The target is a DUF3037 domain-containing protein from Actinomycetes. Its site is a helical patch with flanking loops, where a tryptophan lies among small residues and arginines.

Target sequence: MSTHLSPSLGFDYALLQAVPRVDRGERINVGALLYCKQADFLAAEIHIDAARLRALDPEVDLTGVTDALEAIRAICAGDPKAGQAGAGTLRSRFGWLTAPRSAVVQTGPVHGGLTADPTAELARLMNRLVR

Starting minibinder, 68 residues: MKSLKEQAIELAEEIAEEAIRKKVKGELAQSYQRAVALANKIKTLDYDDEDLKDILALFKEVYEKIKQ

Modelled complex:
């Protein structure tokens, strides 16, 4: 059982992935999405390496990829421009964001972990798995 | 009287039927796929009523957009 200085919070995360040719299924990590219920935390971070993405598909629509990723951040933030998708509980938003679909920007499988600081954890995931 | 869970699952089925009938593409196709996938999650995971109310509201919006 945790003490008053308990550092461990359960979290879920998923990678955000660009799939320039959905029919080929090749993908590059372009962000991470993290949900922590106990900290009331839902956020995404984005990083696009344009050279790597263009190596997979020279005709990739980088603006389209960027716009799709920013829409994900808007849902996390509850931005009114996200409509009903941004209006629900953080858990319902995370469920919607991680629902699989055929799109140029997709979310990978959900993984779990423990962290003392969800903001720092998201930064670590970005550095280790995305950048 | 149907539970929130049952209402959401049934609406996702209606969303899928309408989306297929209209051969929706683009963002509408992504939305229906997400609705079906999320409905499958709520069949096996234990979402509370607050979550389900918001999911149901979201599915209603998706359905309205597809029917337009």

The binder's second helix lies along target G95 to A103, the following loop meets target R91, and its third helix covers target Q84 to S92 and reaches W96. All structures and outcomes here are model predictions, untested by experiment.

Once Y47S+A57I+E61D is made in the starting binder, the predicted interaction is badly undermined. The model cannot place this candidate reliably. Binder Y47 lay against target R91, and binder A57 and E61 against target Q84. Losing the ring is a plausible cause, but the changes cannot be separated.

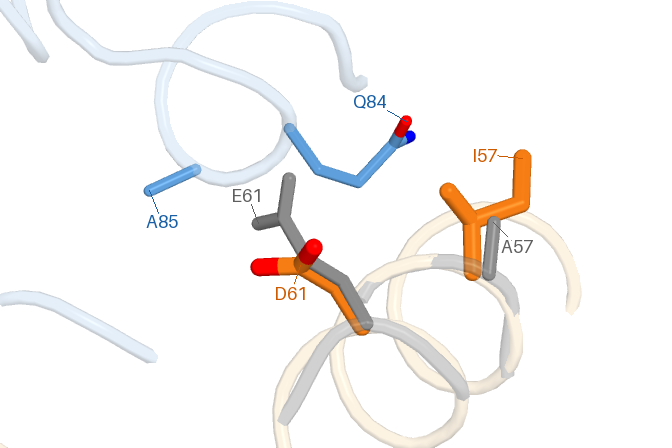
E61D and A57I near target Q84 and A85, laid onto the earlier pose, with old side chains gray, new ones orange and target residues blue. Each close-up shows one of several predicted models, with close polar atoms joined by dashes; some don't hold up in repeat predictions, and the text doesn't count them.

Against the starting design, R34H is computed to be far worse. Binder R34 reached across target W96, A99 and R101, and with histidine no dependable pose remains. Although this removes a positive charge beside R101, a short, rigid ring probably cannot follow the surface as a flexible chain does.

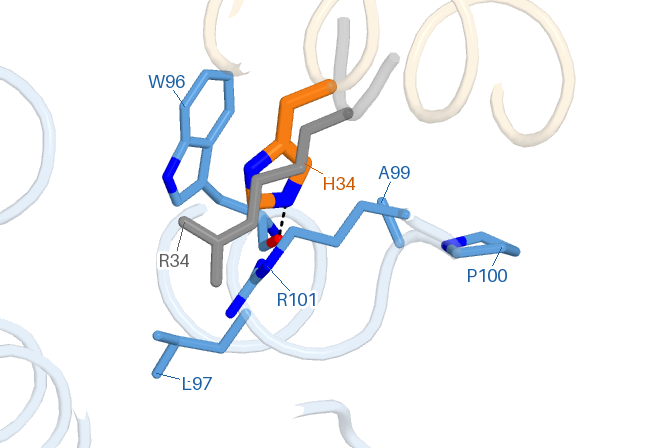
R34H with target W96, A99 and R101.

A35P+E50A+D54Y leaves the predicted hold far looser than the starting design's, with no settled pose. Binder A35 only grazed target W96, but proline there could disrupt the helix. The other changes remove side chains that met target G88 and T89, including D54's hydrogen bond to the T89 backbone.

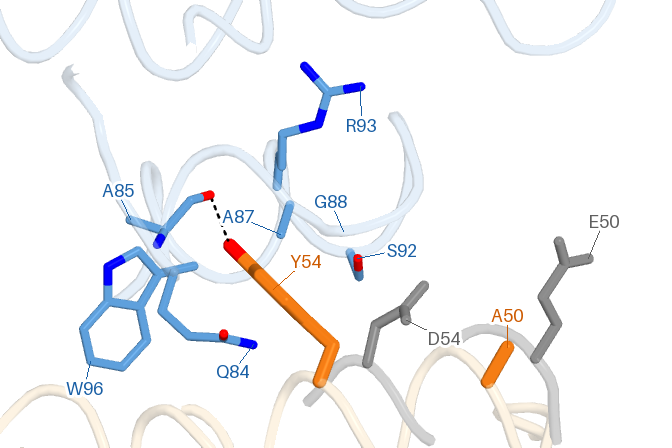
D54Y and E50A with target G88, S92 and W96.

With S31D+L58S+F59E, the modelled interaction is again much weaker, and the binder's placement is uncertain. Binder L58 covered target Q84, A85 and W96, while S31 and F59 brushed W96. Stripping hydrophobic bulk and adding acids around a tryptophan is likely costly.

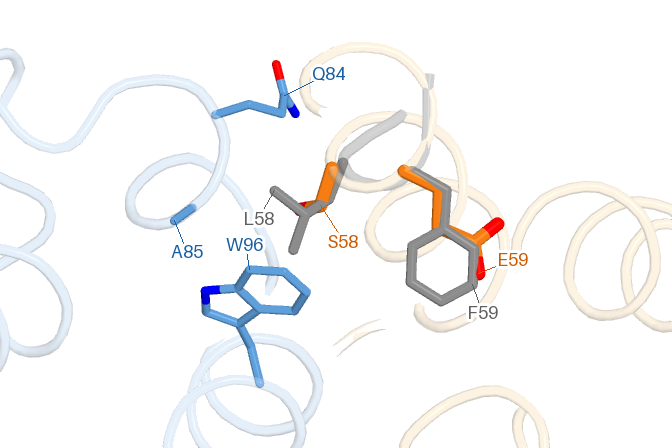
L58S and F59E, laid onto the earlier pose, near target Q84, A85 and W96.

A37G is predicted to bind better than the starting design, and becomes the best design so far. Binder A37 rested on target A99 and P100, which glycine hardly reaches. Binder K41 gains contact with target G95, while binder Q30 loses target R101. Removing the methyl may let the helix settle a little differently.

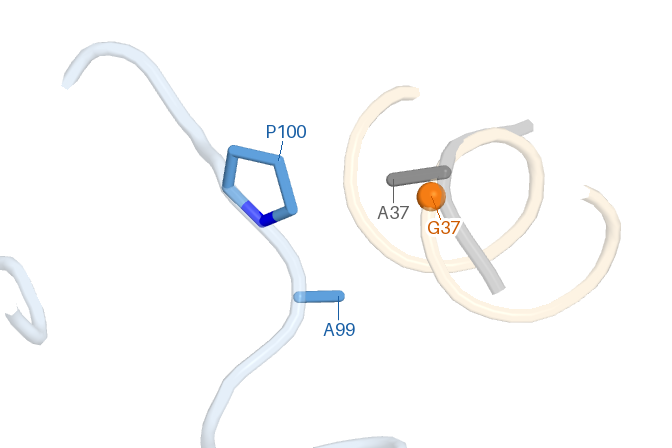
A37G with target A99 and P100.

On this G37 background, D54H+I55L+L58Y makes the computed hold far looser, and no credible pose emerges. Binder D54 bonded to the target T89 backbone, I55 touched target S92, and L58 sat by target W96. Two new rings may crowd this face of the third helix.

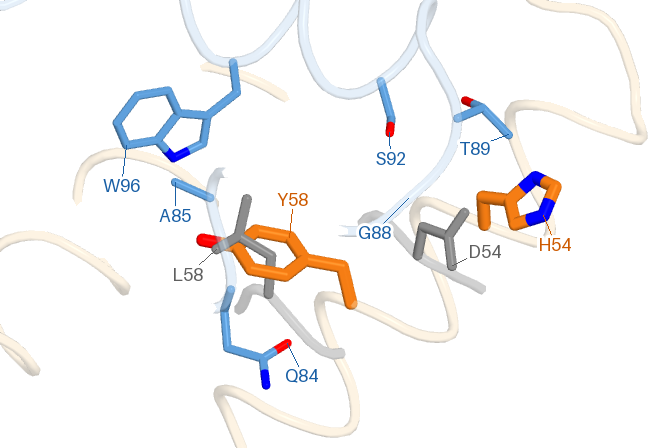
L58Y and D54H with target A85, T89 and W96.

Once Y47F is made, the predicted interaction is weaker than in the best design so far. The binder's ring still lies on target R91, though binder K41 loses contact with target G95. Only a hydroxyl has gone, and the contacts do not clearly explain its value.

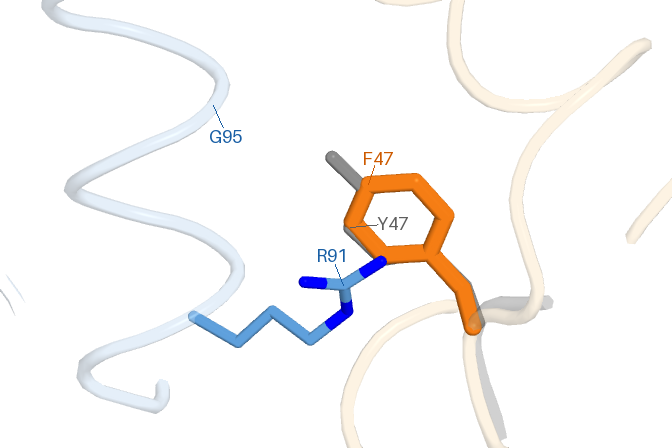
Y47F with target R91 and G95.

Q33D comes out far worse in the model than the best design so far. Binder Q33 lay against target R101 and hydrogen-bonded to the target S102 backbone. Aspartate keeps the former contact but loses the bond, presumably being too short, and binder K41 again leaves target G95.

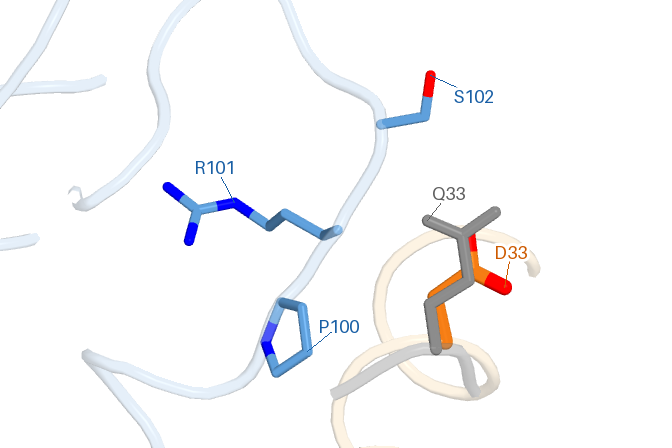
Q33D with target R101 and S102.

Y47F+I55L+L58N loosens the expected hold greatly. Binder F47 and L55 still meet target R91 and S92, and N58 bonds to the target A85 backbone. Binder R34 gains a bond to the target W96 backbone, and binder F59 moves against W96. Binder K41, however, loses both target G95 and its bond to target T98. New hydrogen bonds evidently do not guarantee a gain.

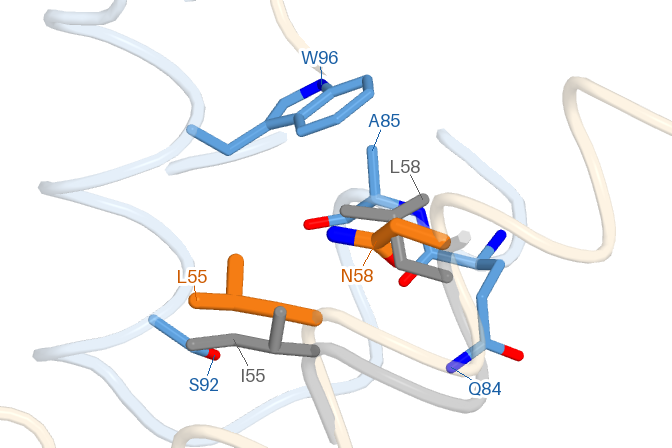
L58N and I55L with target A85, S92 and W96.

Making Q33E weakens the predicted interaction relative to the best design so far. Binder E33 keeps both the target R101 contact and the S102 backbone bond, so contacts do not explain the loss. Taken with aspartate's larger penalty, it suggests that this position prefers glutamine's length and neutrality, despite the neighboring arginine.

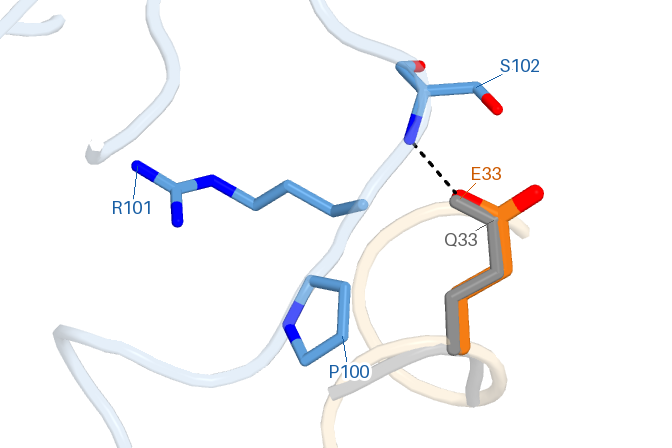
Q33E with target R101 and S102.

E50K+I55V+L58F is computed to be far worse, with no trustworthy pose. It reverses the binder's charge beside target T89, shortens the side chain on target S92 and puts a ring where leucine met target A85 and W96. Any of these could be responsible.

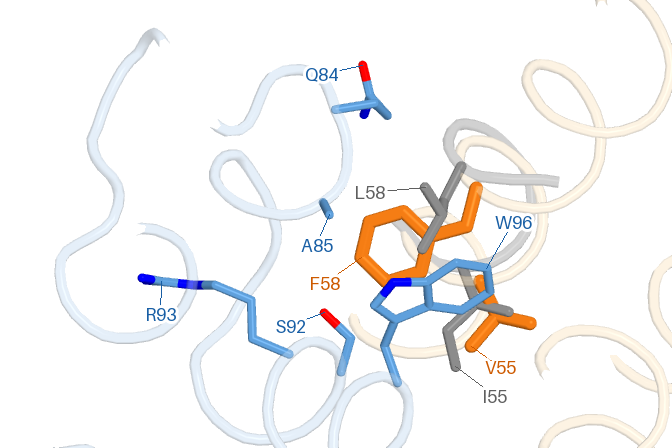
L58F and I55V with target A85, S92 and W96.

R34Q+K41M+Y47F leaves the predicted hold far tighter than with A37G alone, and all three changes are carried forward. Binder Q34 keeps arginine's contacts with target W96, A99 and R101, bonds to the W96 backbone and removes the like charge near R101. Binder M41 gives up lysine's bond to target T98 but lies across G95 and A99, a patch suited to a nonpolar chain. Binder F47 stays on target R91, and binder Q30 regains target R101. Since Y47F alone was unfavorable, the gain probably comes from one or both of the other changes.

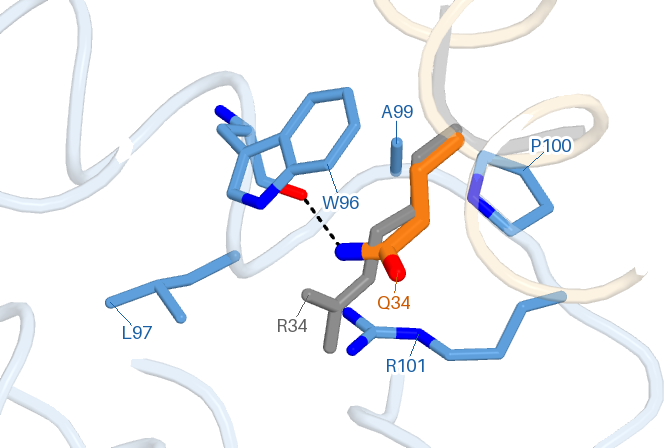
R34Q with target W96, A99 and R101.

Once L45I+F47L+A57L is added to this new best design so far, the modelled interaction is severely undermined and the pose becomes unreliable. Binder L45 only skimmed target R91, whereas F47 lay against it, and A57 met target Q84. Leucine may be a poor substitute for a flat ring beside arginine.

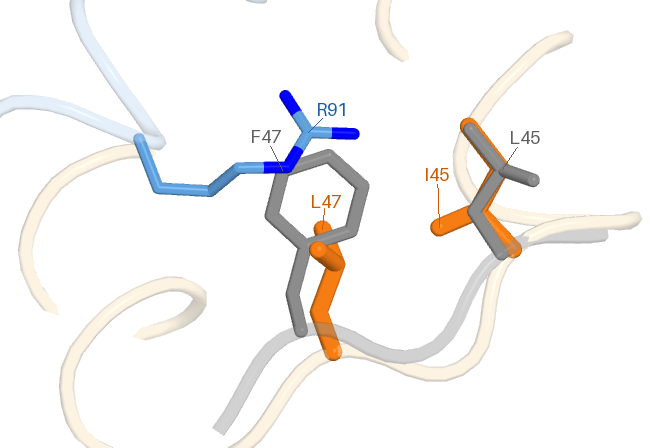
F47L and L45I with target R91.

Q30N+A57L+L58N is predicted to be worse than the best design so far. Binder Q30 touched target R101 and A103, but the shorter asparagine just grazes A103. Binder L57, though larger than alanine, scarcely meets target Q84. Binder N58 keeps leucine's neighbors and bonds to the target A85 backbone, and binder F59 gains target W96, apparently without offsetting the losses.

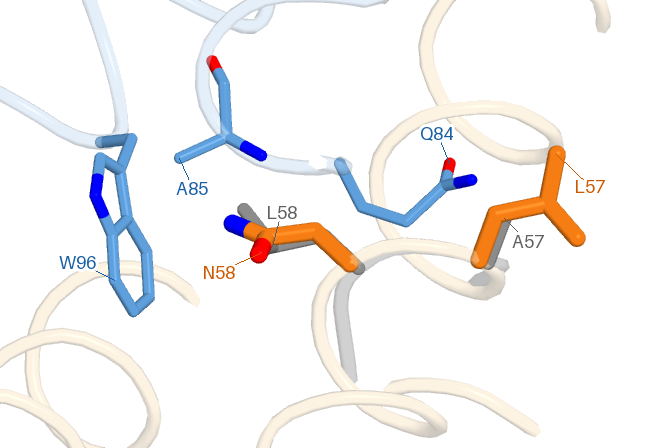
L58N and A57L with target Q84, A85 and W96.

S31T+L38W+A57F makes the computed hold far looser, leaving no convincing pose. Binder L38 fitted against target G95 and W96, where tryptophan may be too bulky. The changes at binder 31, at the edge of target W96, and 57, beside target Q84, could also contribute.

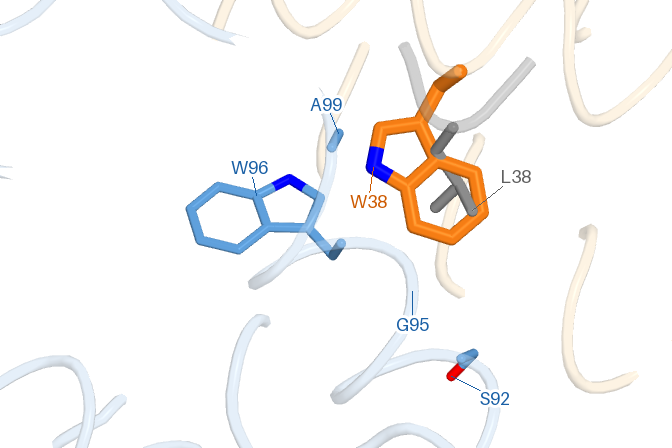
L38W with target G95 and W96.

With F47Q, the predicted interaction is much weaker than in the best design so far. Binder F47 lay on target R91, and with glutamine the model finds no secure placement. This isolated change supports the idea that the arginine needs an aromatic partner.

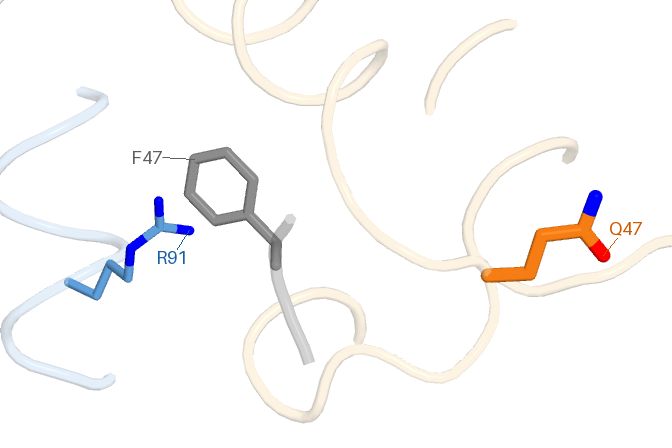
F47Q, laid onto the earlier pose, beside target R91.

The best design overall is R34Q+A37G+K41M+Y47F, predicted to bind far better than the start, with a confidently modelled interface.

Final sequence: MKSLKEQAIELAEEIAEEAIRKKVKGELAQSYQQAVGLANMIKTLDFDDEDLKDILALFKEVYEKIKQ

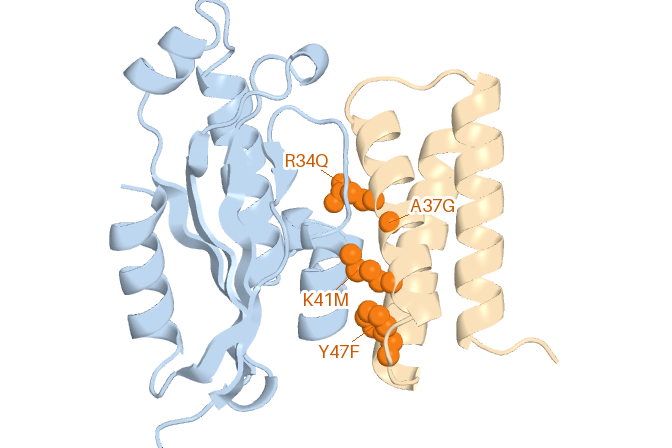
The final complex, with the target pale blue, the binder pale orange and side chains that differ from the start as orange spheres.

The predictions favor a second helix with neutral, flexible side chains facing the target: glutamine at binder 33 for the target S102 backbone, and at 30 and 34 beside target R101. They favor glycine at 37, opposite target A99 and P100, with L38 and M41 covering target G95. The support for Q34 and M41 is joint. Binder 47 appears to need an aromatic ring against target R91, with tyrosine ahead of phenylalanine in the only direct comparison.

On the third helix, the favored design keeps binder E50, D51 and D54 around target T89, I55 on target S92, A57 and E61 by target Q84, and L58 against target A85 and W96, though none was varied alone. The predictions argue against acids at binder 33, histidine at 34 and glutamine at 47. More tentatively, because the changes came in groups, they disfavor proline within the second helix, other nonaromatic residues at 47, and bulky rings at 38, 54, 57 or 58.